# Side-chain edits in a minibinder against a Pontibacter response regulator receiver protein

The starting design is a three-helix minibinder of 67 residues that rests its first two helices against the target, a response regulator receiver domain-containing protein from Pontibacter. All structures and binding outcomes described here come from prediction, and none has been measured.

Target sequence: MARKVYIIDDDDISIYLTSLVLEDAGFADEIHTYSSADDALAALSFTDTAPLPDVILLDLNMPVKSGWDFLEVLRPYEEKLKGKLDVFILTSSIAASDKNLSRNYPLVRGFLHKPLDEESLNYMKQTRNSRV

Starting design: MSAAERLVDRAIEAALRIPGFDDAEIDRFIEEVIALLRAQGYSVDDDFERWIRRRIRRRFRRFRRRR

Here is the predicted structure of the unmutated complex.
Amino acid sequence: MARKVYIIDDDDISIYLTSLVLEDAGFADEIHTYSSADDALAALSFTDTAPLPDVILLDLNMPVKSGWDFLEVLRPYEEKLKGKLDVFILTSSIAASDKNLSRNYPLVRGFLHKPLDEESLNYMKQTRNSRV
Amino acid sequence: MSAAERLVDRAIEAALRIPGFDDAEIDRFIEEVIALLRAQGYSVDDDFERWIRRRIRRRFRRFRRRR
Repeated sequence: MARKVYIIDDDDISIYLTSLVLEDAGFADEIHTYSSADDALAALSFTDTAPLPDVILLDLNMPVKSGWDFLEVLRPYEEKLKGKLDVFILTSSIAASDKNLSRNYPLVRGFLHKPLDEESLNYMKQTRNSRV
Repeated sequence: MSAAERLVDRAIEAALRIPGFDDAEIDRFIEEVIALLRAQGYSVDDDFERWIRRRIRRRFRRFRRRR
């Protein structure tokens, strides 16, 4: 079970419903929500002393900086973050090309569709358990 | 109340905290709640869908008045 989760999504309805699902499942001890990629990046700070989330639930379709732009900002830190932080894309996108593109980002451990369902929760739990 | 009805009420309480949530978003919120219920394994038949729509619209009308 993950301890700290970031939800990054510009849609307030999606944020609140995803949070509700995570709370009901007891998935996380802390849930932090960010309505933009830039706000989430500021919270990550990338210093050695900054606490990291265990899981990021990342939407792709956000204004100004997309979920893809967010992942590109993480590229210099991928080796440092590997094994410490998992990203799961959680999006309304149905494009097969988006799923294929996500494979180019080592931090992305899953490509999930909204709304967050029981199958997706189980997948995330299994992925976290196999790391430990 | 059933577990599904309790989930609807919890979703409403969460949405009432959204700043600027208004009538234009109510229909989208209803569709999202129905999708969420189905994703969690609940059946949403026509009668339950009507109950959901009424419950959400009634709660948001009352909330709007007190603002």

On binder helix 1, L7 and R10 lie against target L20, R10 forms a salt bridge with target D24, and A14 meets target Y16. In the following binder loop, I18 covers target D12, I13 and Y16. Binder F21, R28, F29 and E32 gather around target I13, with R28 also pairing with target D11. Further along binder helix 2, L36 contacts target L17 and V21, A39 sits against target P115 and D117, and Q40 hydrogen-bonds to the backbone of target L116.

Each design is made from and compared with the baseline, the best design up to that point. Edits always refer to binder residues.

## 1. L36->M

The L36->M design is predicted to perform better against the target than the starting baseline. On helix 2, methionine keeps leucine's contacts with target L17 and V21 and also reaches target L20. Its longer, flexible side chain probably fits this hydrophobic patch more fully. The edit is carried forward.

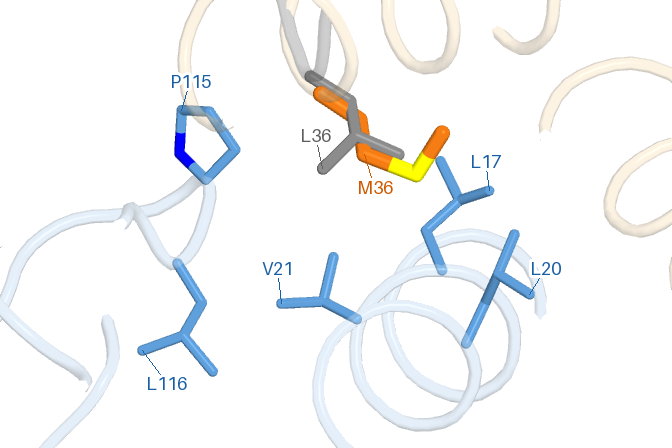
L36->M is shown with target L17, L20, V21, P115 and L116, with the old side chain gray, the new one orange and target residues blue. Here and below, any dashes link polar atoms that lie close in one sampled model; the text goes by what most predictions agree on, which may be fewer bonds.

## 2. E32->N

E32->N is predicted to leave binding about unchanged. Both side chains lie against target I13 from helix 2, which suggests that this contact does not need a negative charge. The baseline keeps E32.

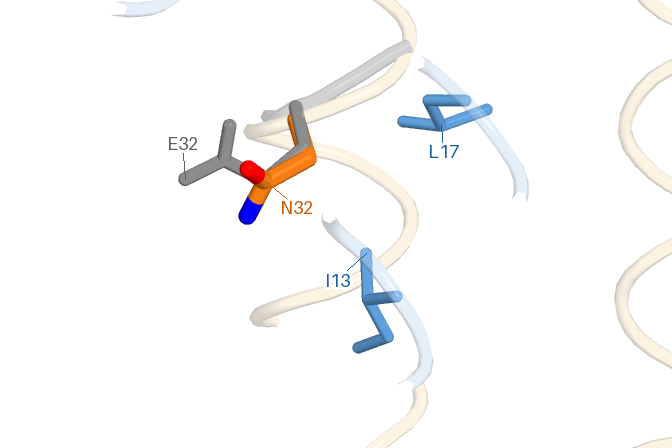
E32->N is shown with target I13 and L17.

## 3. R17->M and E32->Q

The computed outcome of R17->M with E32->Q is essentially no change in target engagement. On helix 1, R17 grazes target Y16, whereas methionine makes no lasting contact. Glutamine preserves the contact with target I13, although binder R28 loses its own. Neither edit is kept.

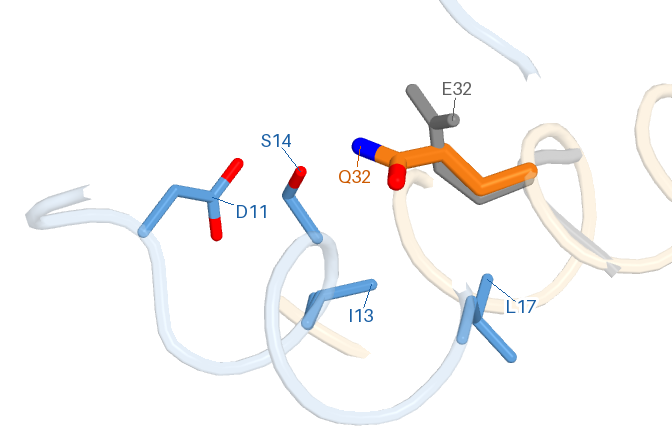
E32->Q is shown with target D11, I13, S14 and L17.

## 4. E32->L and V33->S

Together, E32->L and V33->S make predicted binding far weaker. In the baseline, these helix 2 residues contact target I13 and L17, respectively, but the edited binder cannot be placed reliably. Serine may weaken both the hydrophobic contact and the helix, though its effect cannot be separated from leucine's. The baseline stands.

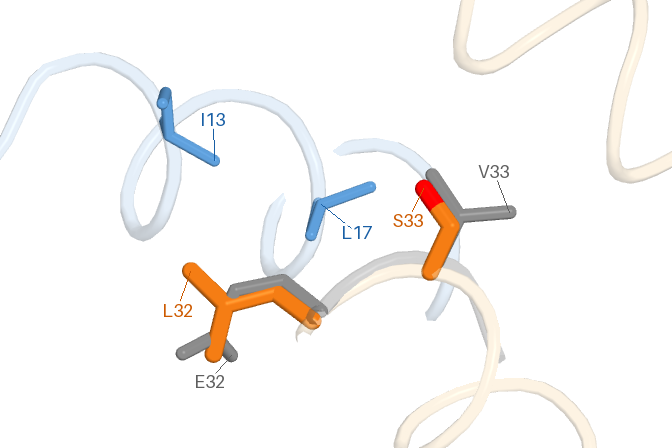
E32->L and V33->S are shown with target I13 and L17.

## 5. A14->L and R65->A

Relative to the baseline, A14->L with R65->A is predicted to give a better binder. Position 14 on helix 1 meets target Y16 before and after, and leucine plausibly offers the ring more nonpolar surface. Position 65 on helix 3 has no stable target contact in either form, though an indirect contribution remains possible. Both edits are carried forward.

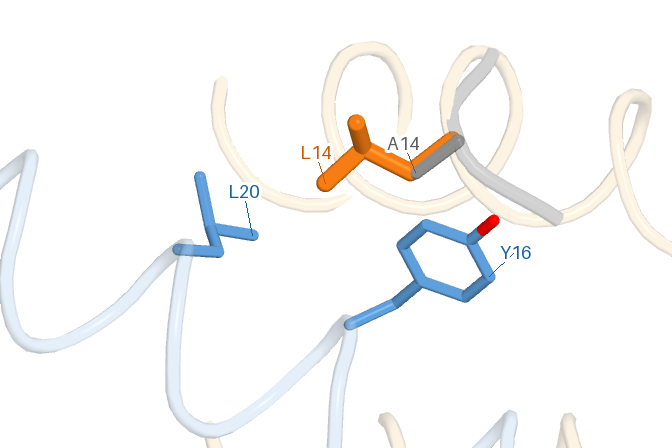
A14->L is shown with target Y16 and L20.

## 6. L16->K and I52->T

The pair L16->K and I52->T disfavors binding in the model. Neither position, on helices 1 and 3 respectively, engages the target before or after, and binder L14 even gains contact with target L20. The contacts do not explain the loss, but replacing hydrophobic residues with polar ones may loosen the binder's fold. Both edits are dropped.

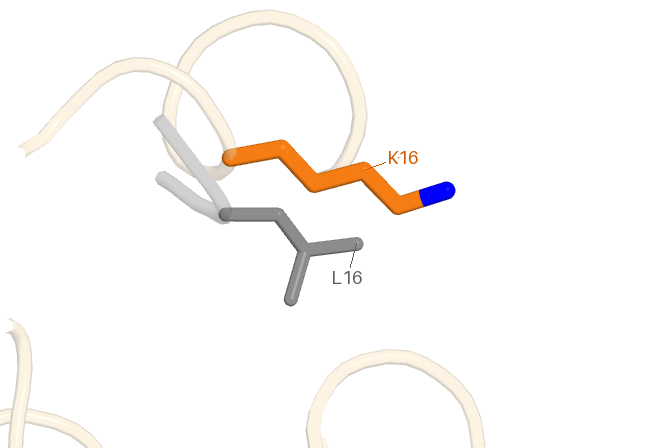
L16->K is shown with no target residue close enough to draw.

## 7. R17->K and E25->D

The design with R17->K and E25->D is predicted to outperform the baseline. Both edits preserve charge and shorten the side chain. As before, position 17 only brushes target Y16, and position 25 on helix 2 only brushes target I13, so the contacts offer no clear reason for the gain. Both edits join the baseline.

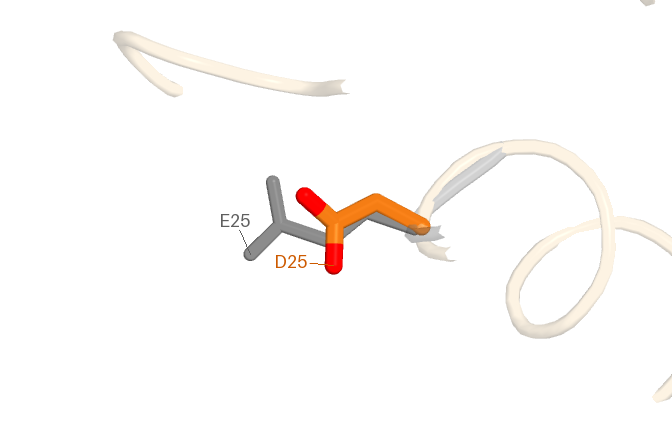
E25->D is shown with no target residue near enough to include.

## 8. F48->L

F48->L is expected to leave binding much as it is. Neither residue makes a persistent target contact from helix 3, and the binder appears to tolerate a smaller hydrophobic side chain here. F48 stays.

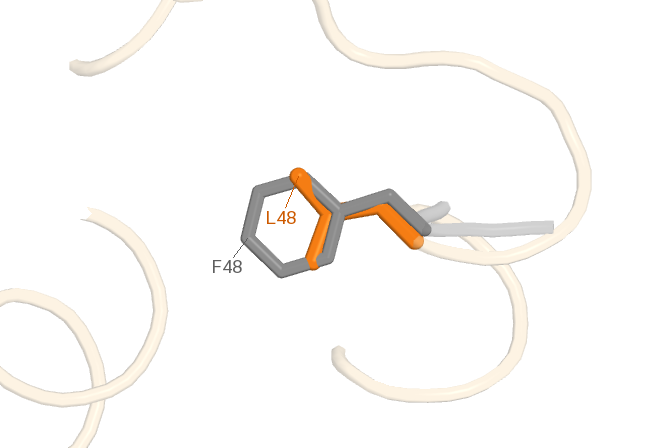
F48->L is shown with no target residue within drawing range.

## 9. F29->L and E32->Y

The modelled result of F29->L with E32->Y is a loss in target engagement. Both helix 2 positions still touch target I13. Tyrosine also reaches target S14, L17 and P115, forming a hydrogen bond with S14. Meanwhile, binder I18 gains contact with target I13, and binder A39 loses target P115.

The tyrosine may crowd the target loop, or leucine may fill the space left by phenylalanine poorly. Despite the added contacts, the pair is not kept.

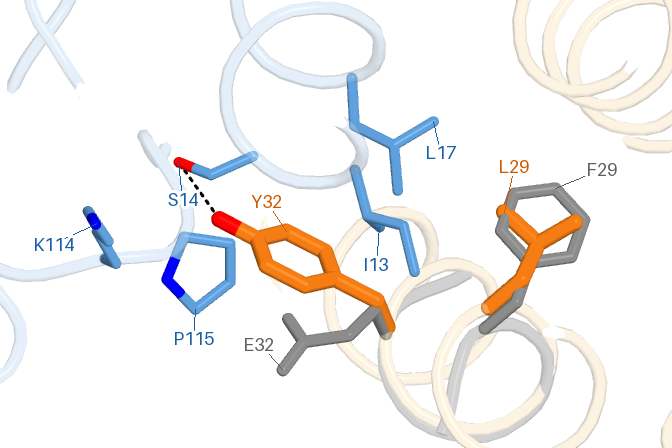
E32->Y and F29->L are shown with target I13, S14, L17, K114 and P115.

## 10. L7->Y and I18->H

L7->Y and I18->H together make computed binding much weaker. Tyrosine retains the contacts that L7 has with target L20 and D24, while histidine in the loop keeps target Y16 but loses target D12. Binder L14 gains target L20, binder A15 and F21 gain target Y16, and binder V33 loses target L17. These scattered changes suggest that the binder shifts to accommodate one or both rings. The baseline is unchanged.

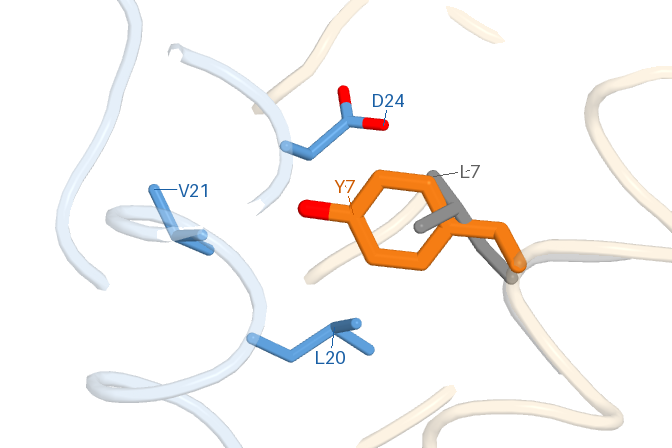
L7->Y is shown with target L20, V21 and D24.

## 11. A15->G and F21->M

Compared with the baseline, A15->G with F21->M is predicted to yield a better binder. Position 15 on helix 1 has no sustained target contact in either form. In the loop, methionine only skims target I13, which phenylalanine lies against. However, binder K17 now settles against target Y16, and binder I18 against target I13. Less bulk or more flexibility may let these neighbors seat more closely. Both edits are carried forward.

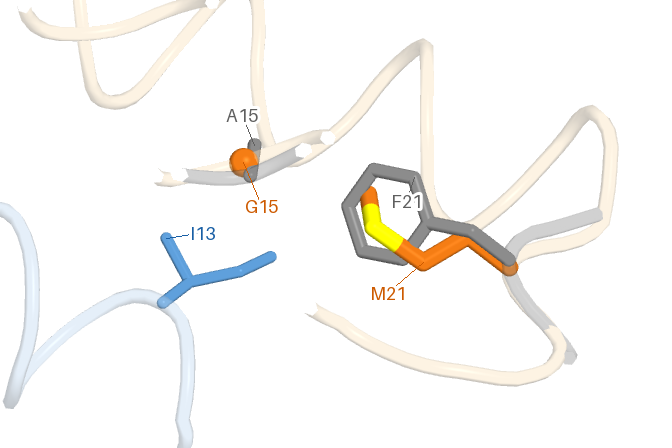
F21->M and A15->G are shown with target I13.

## 12. E32->W and A39->N

Within the binding region, E32->W with A39->N is predicted to disfavor binding strongly. In the baseline, E32 touches target I13, while A39 fits against target P115 and D117 and makes a backbone-to-backbone hydrogen bond with target E118. The edited binder has no dependable bound arrangement. Extra bulk at either site could hold helix 2 away from the target, and neither edit is kept.

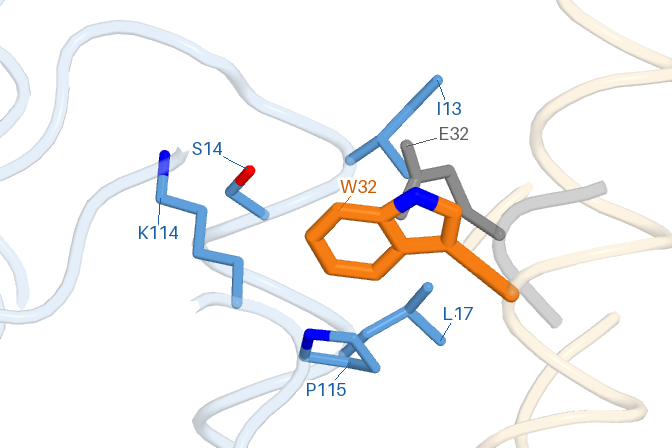
E32->W is shown with target I13, S14, L17, K114 and P115.

## 13. D25->L and R28->P

The design with D25->L and R28->P is predicted to perform far worse than the baseline. Leucine, like aspartate, only grazes target I13. Proline loses arginine's salt bridge with target D11 and its contact with target I13. Lacking a backbone amide hydrogen, it may also distort helix 2. Proline is thus the likelier cause, although it is not tested alone. Both edits are discarded.

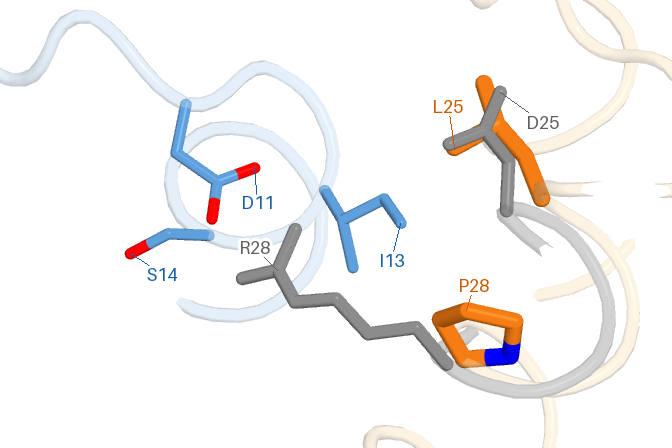
R28->P and D25->L are shown with target D11, I13 and S14.

## 14. P19->Y and A39->V

P19->Y with A39->V is predicted to weaken binding greatly. In the loop, tyrosine loses proline's faint contact with target D12. Valine still touches target P115 and D117, but the backbone hydrogen bond with target E118 disappears. Its branched side chain may hold the backbones apart, while removing proline may reshape the binder loop. The baseline stands.

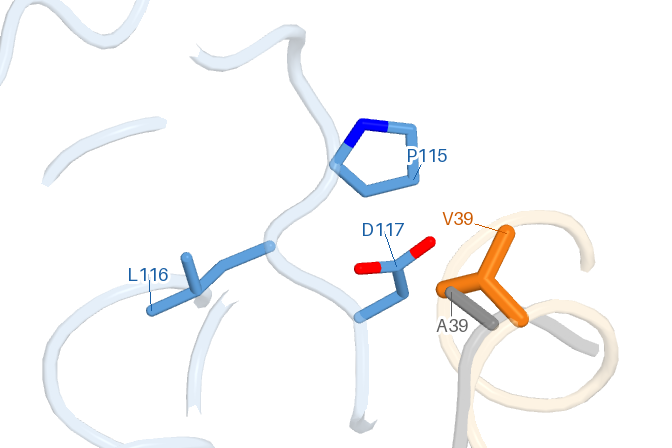
A39->V is shown with target P115, L116 and D117.

## 15. L14->V and Q40->F

The computed outcome of L14->V with Q40->F is poorer engagement. Valine still meets target Y16. Phenylalanine keeps glutamine's contact with target V21 and adds target D117, E118 and L121, but loses the hydrogen bond to the backbone of target L116.

Elsewhere, binder M21 gains target I13 and binder F29 gains target L17, while binder L7 leaves target L20 and D24 and binder R10 loses a salt bridge with target E23. The new packing appears to come at the expense of helix 1. Neither edit is retained.

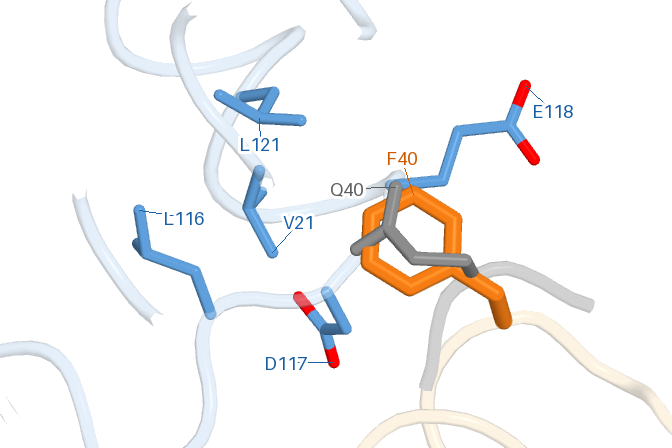
Q40->F is shown with target V21, L116, D117, E118 and L121.

## 16. M1->P

M1->P is predicted to leave the binder about as good as the baseline. The N-terminal residue has no regular contact with the target in either form, consistent with little effect. M1 is retained.

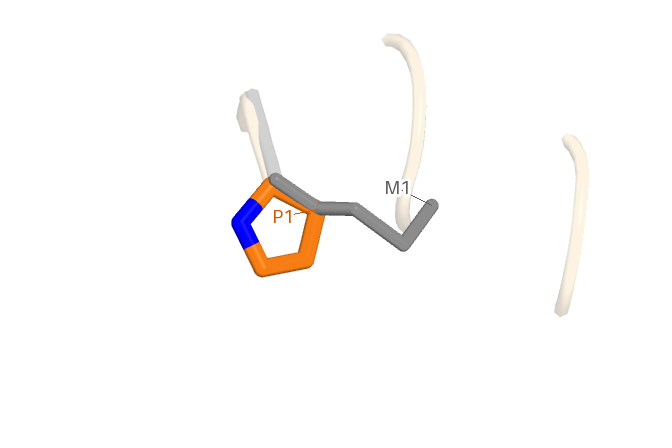
M1->P is shown with no target residue close enough to draw.

## 17. L7->P and V33->A

At the interface, L7->P with V33->A strongly disfavors modelled binding. In the baseline, L7 lies against target L20 and D24, and V33 against target L17. After the edits, no reliable placement emerges. Proline may disrupt helix 1, and alanine may leave target L17 poorly covered, but their effects are not separated. Both are dropped.

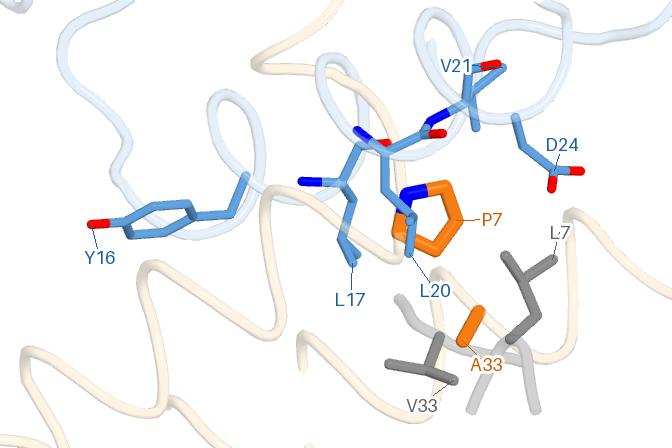
L7->P and V33->A are laid onto the earlier design's pose, with target Y16, L17, L20, V21 and D24.

## 18. M1->P and R67->Q

The design with M1->P and R67->Q is predicted to perform on par with the baseline. Neither end of the binder holds a lasting target contact before or after the edits. The baseline stays as it is.

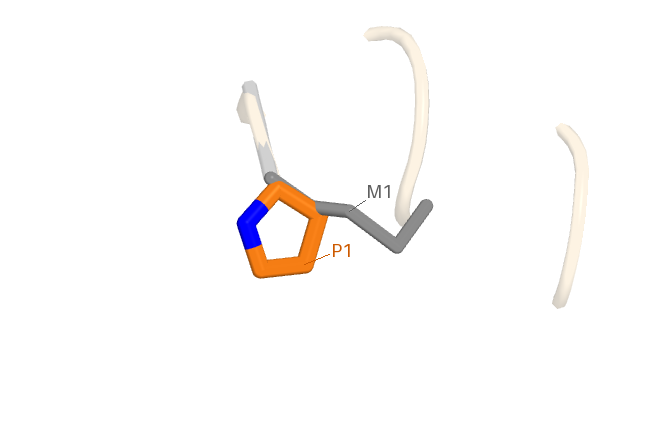
M1->P is shown with no target residue near enough to include.

## The final design and what the target wants

The best design overall is design 11, which carries A14->L, A15->G, R17->K, F21->M, E25->D, L36->M and R65->A. It is predicted to bind far better than the starting design, and its interface is modelled with confidence.

Final design: MSAAERLVDRAIELGLKIPGMDDADIDRFIEEVIAMLRAQGYSVDDDFERWIRRRIRRRFRRFRARR

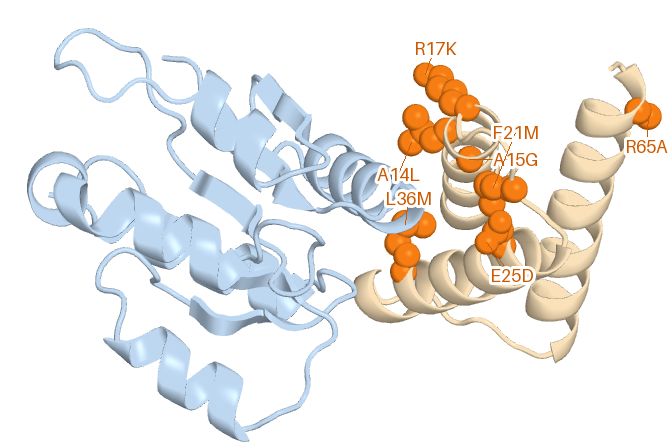
The final complex is shown with the target pale blue, the binder pale orange and the side chains that differ from the start as orange spheres.

The predictions favor a hydrophobic face over target I13, Y16, L17, L20 and V21, supplied by binder L7, L14, I18, F29, V33 and M36, with binder K17 also resting on target Y16. Flexible methionine at position 36 is the only gain traced to a single edit, as the others arise in pairs.

Around that face, the favored designs pair positive side chains with the target's acidic residues: binder R10 with target E23 and D24, and binder R28 with target D11. Beside the target loop, they keep a small alanine at binder position 39 and a hydrogen-bonding glutamine at 40, both engaging the target backbone. Binder position 32 tolerates the polar residues glutamate, asparagine and glutamine.

On the evidence of paired edits, the predictions argue against proline within the binder's contacting helices, large hydrophobic residues at 32, smaller residues at 33, larger ones at 39, rings at 7, 18 or 40, and polar residues at 16 and 52. They favor preserving the existing fit and its polar anchors over adding contacts with bulky side chains.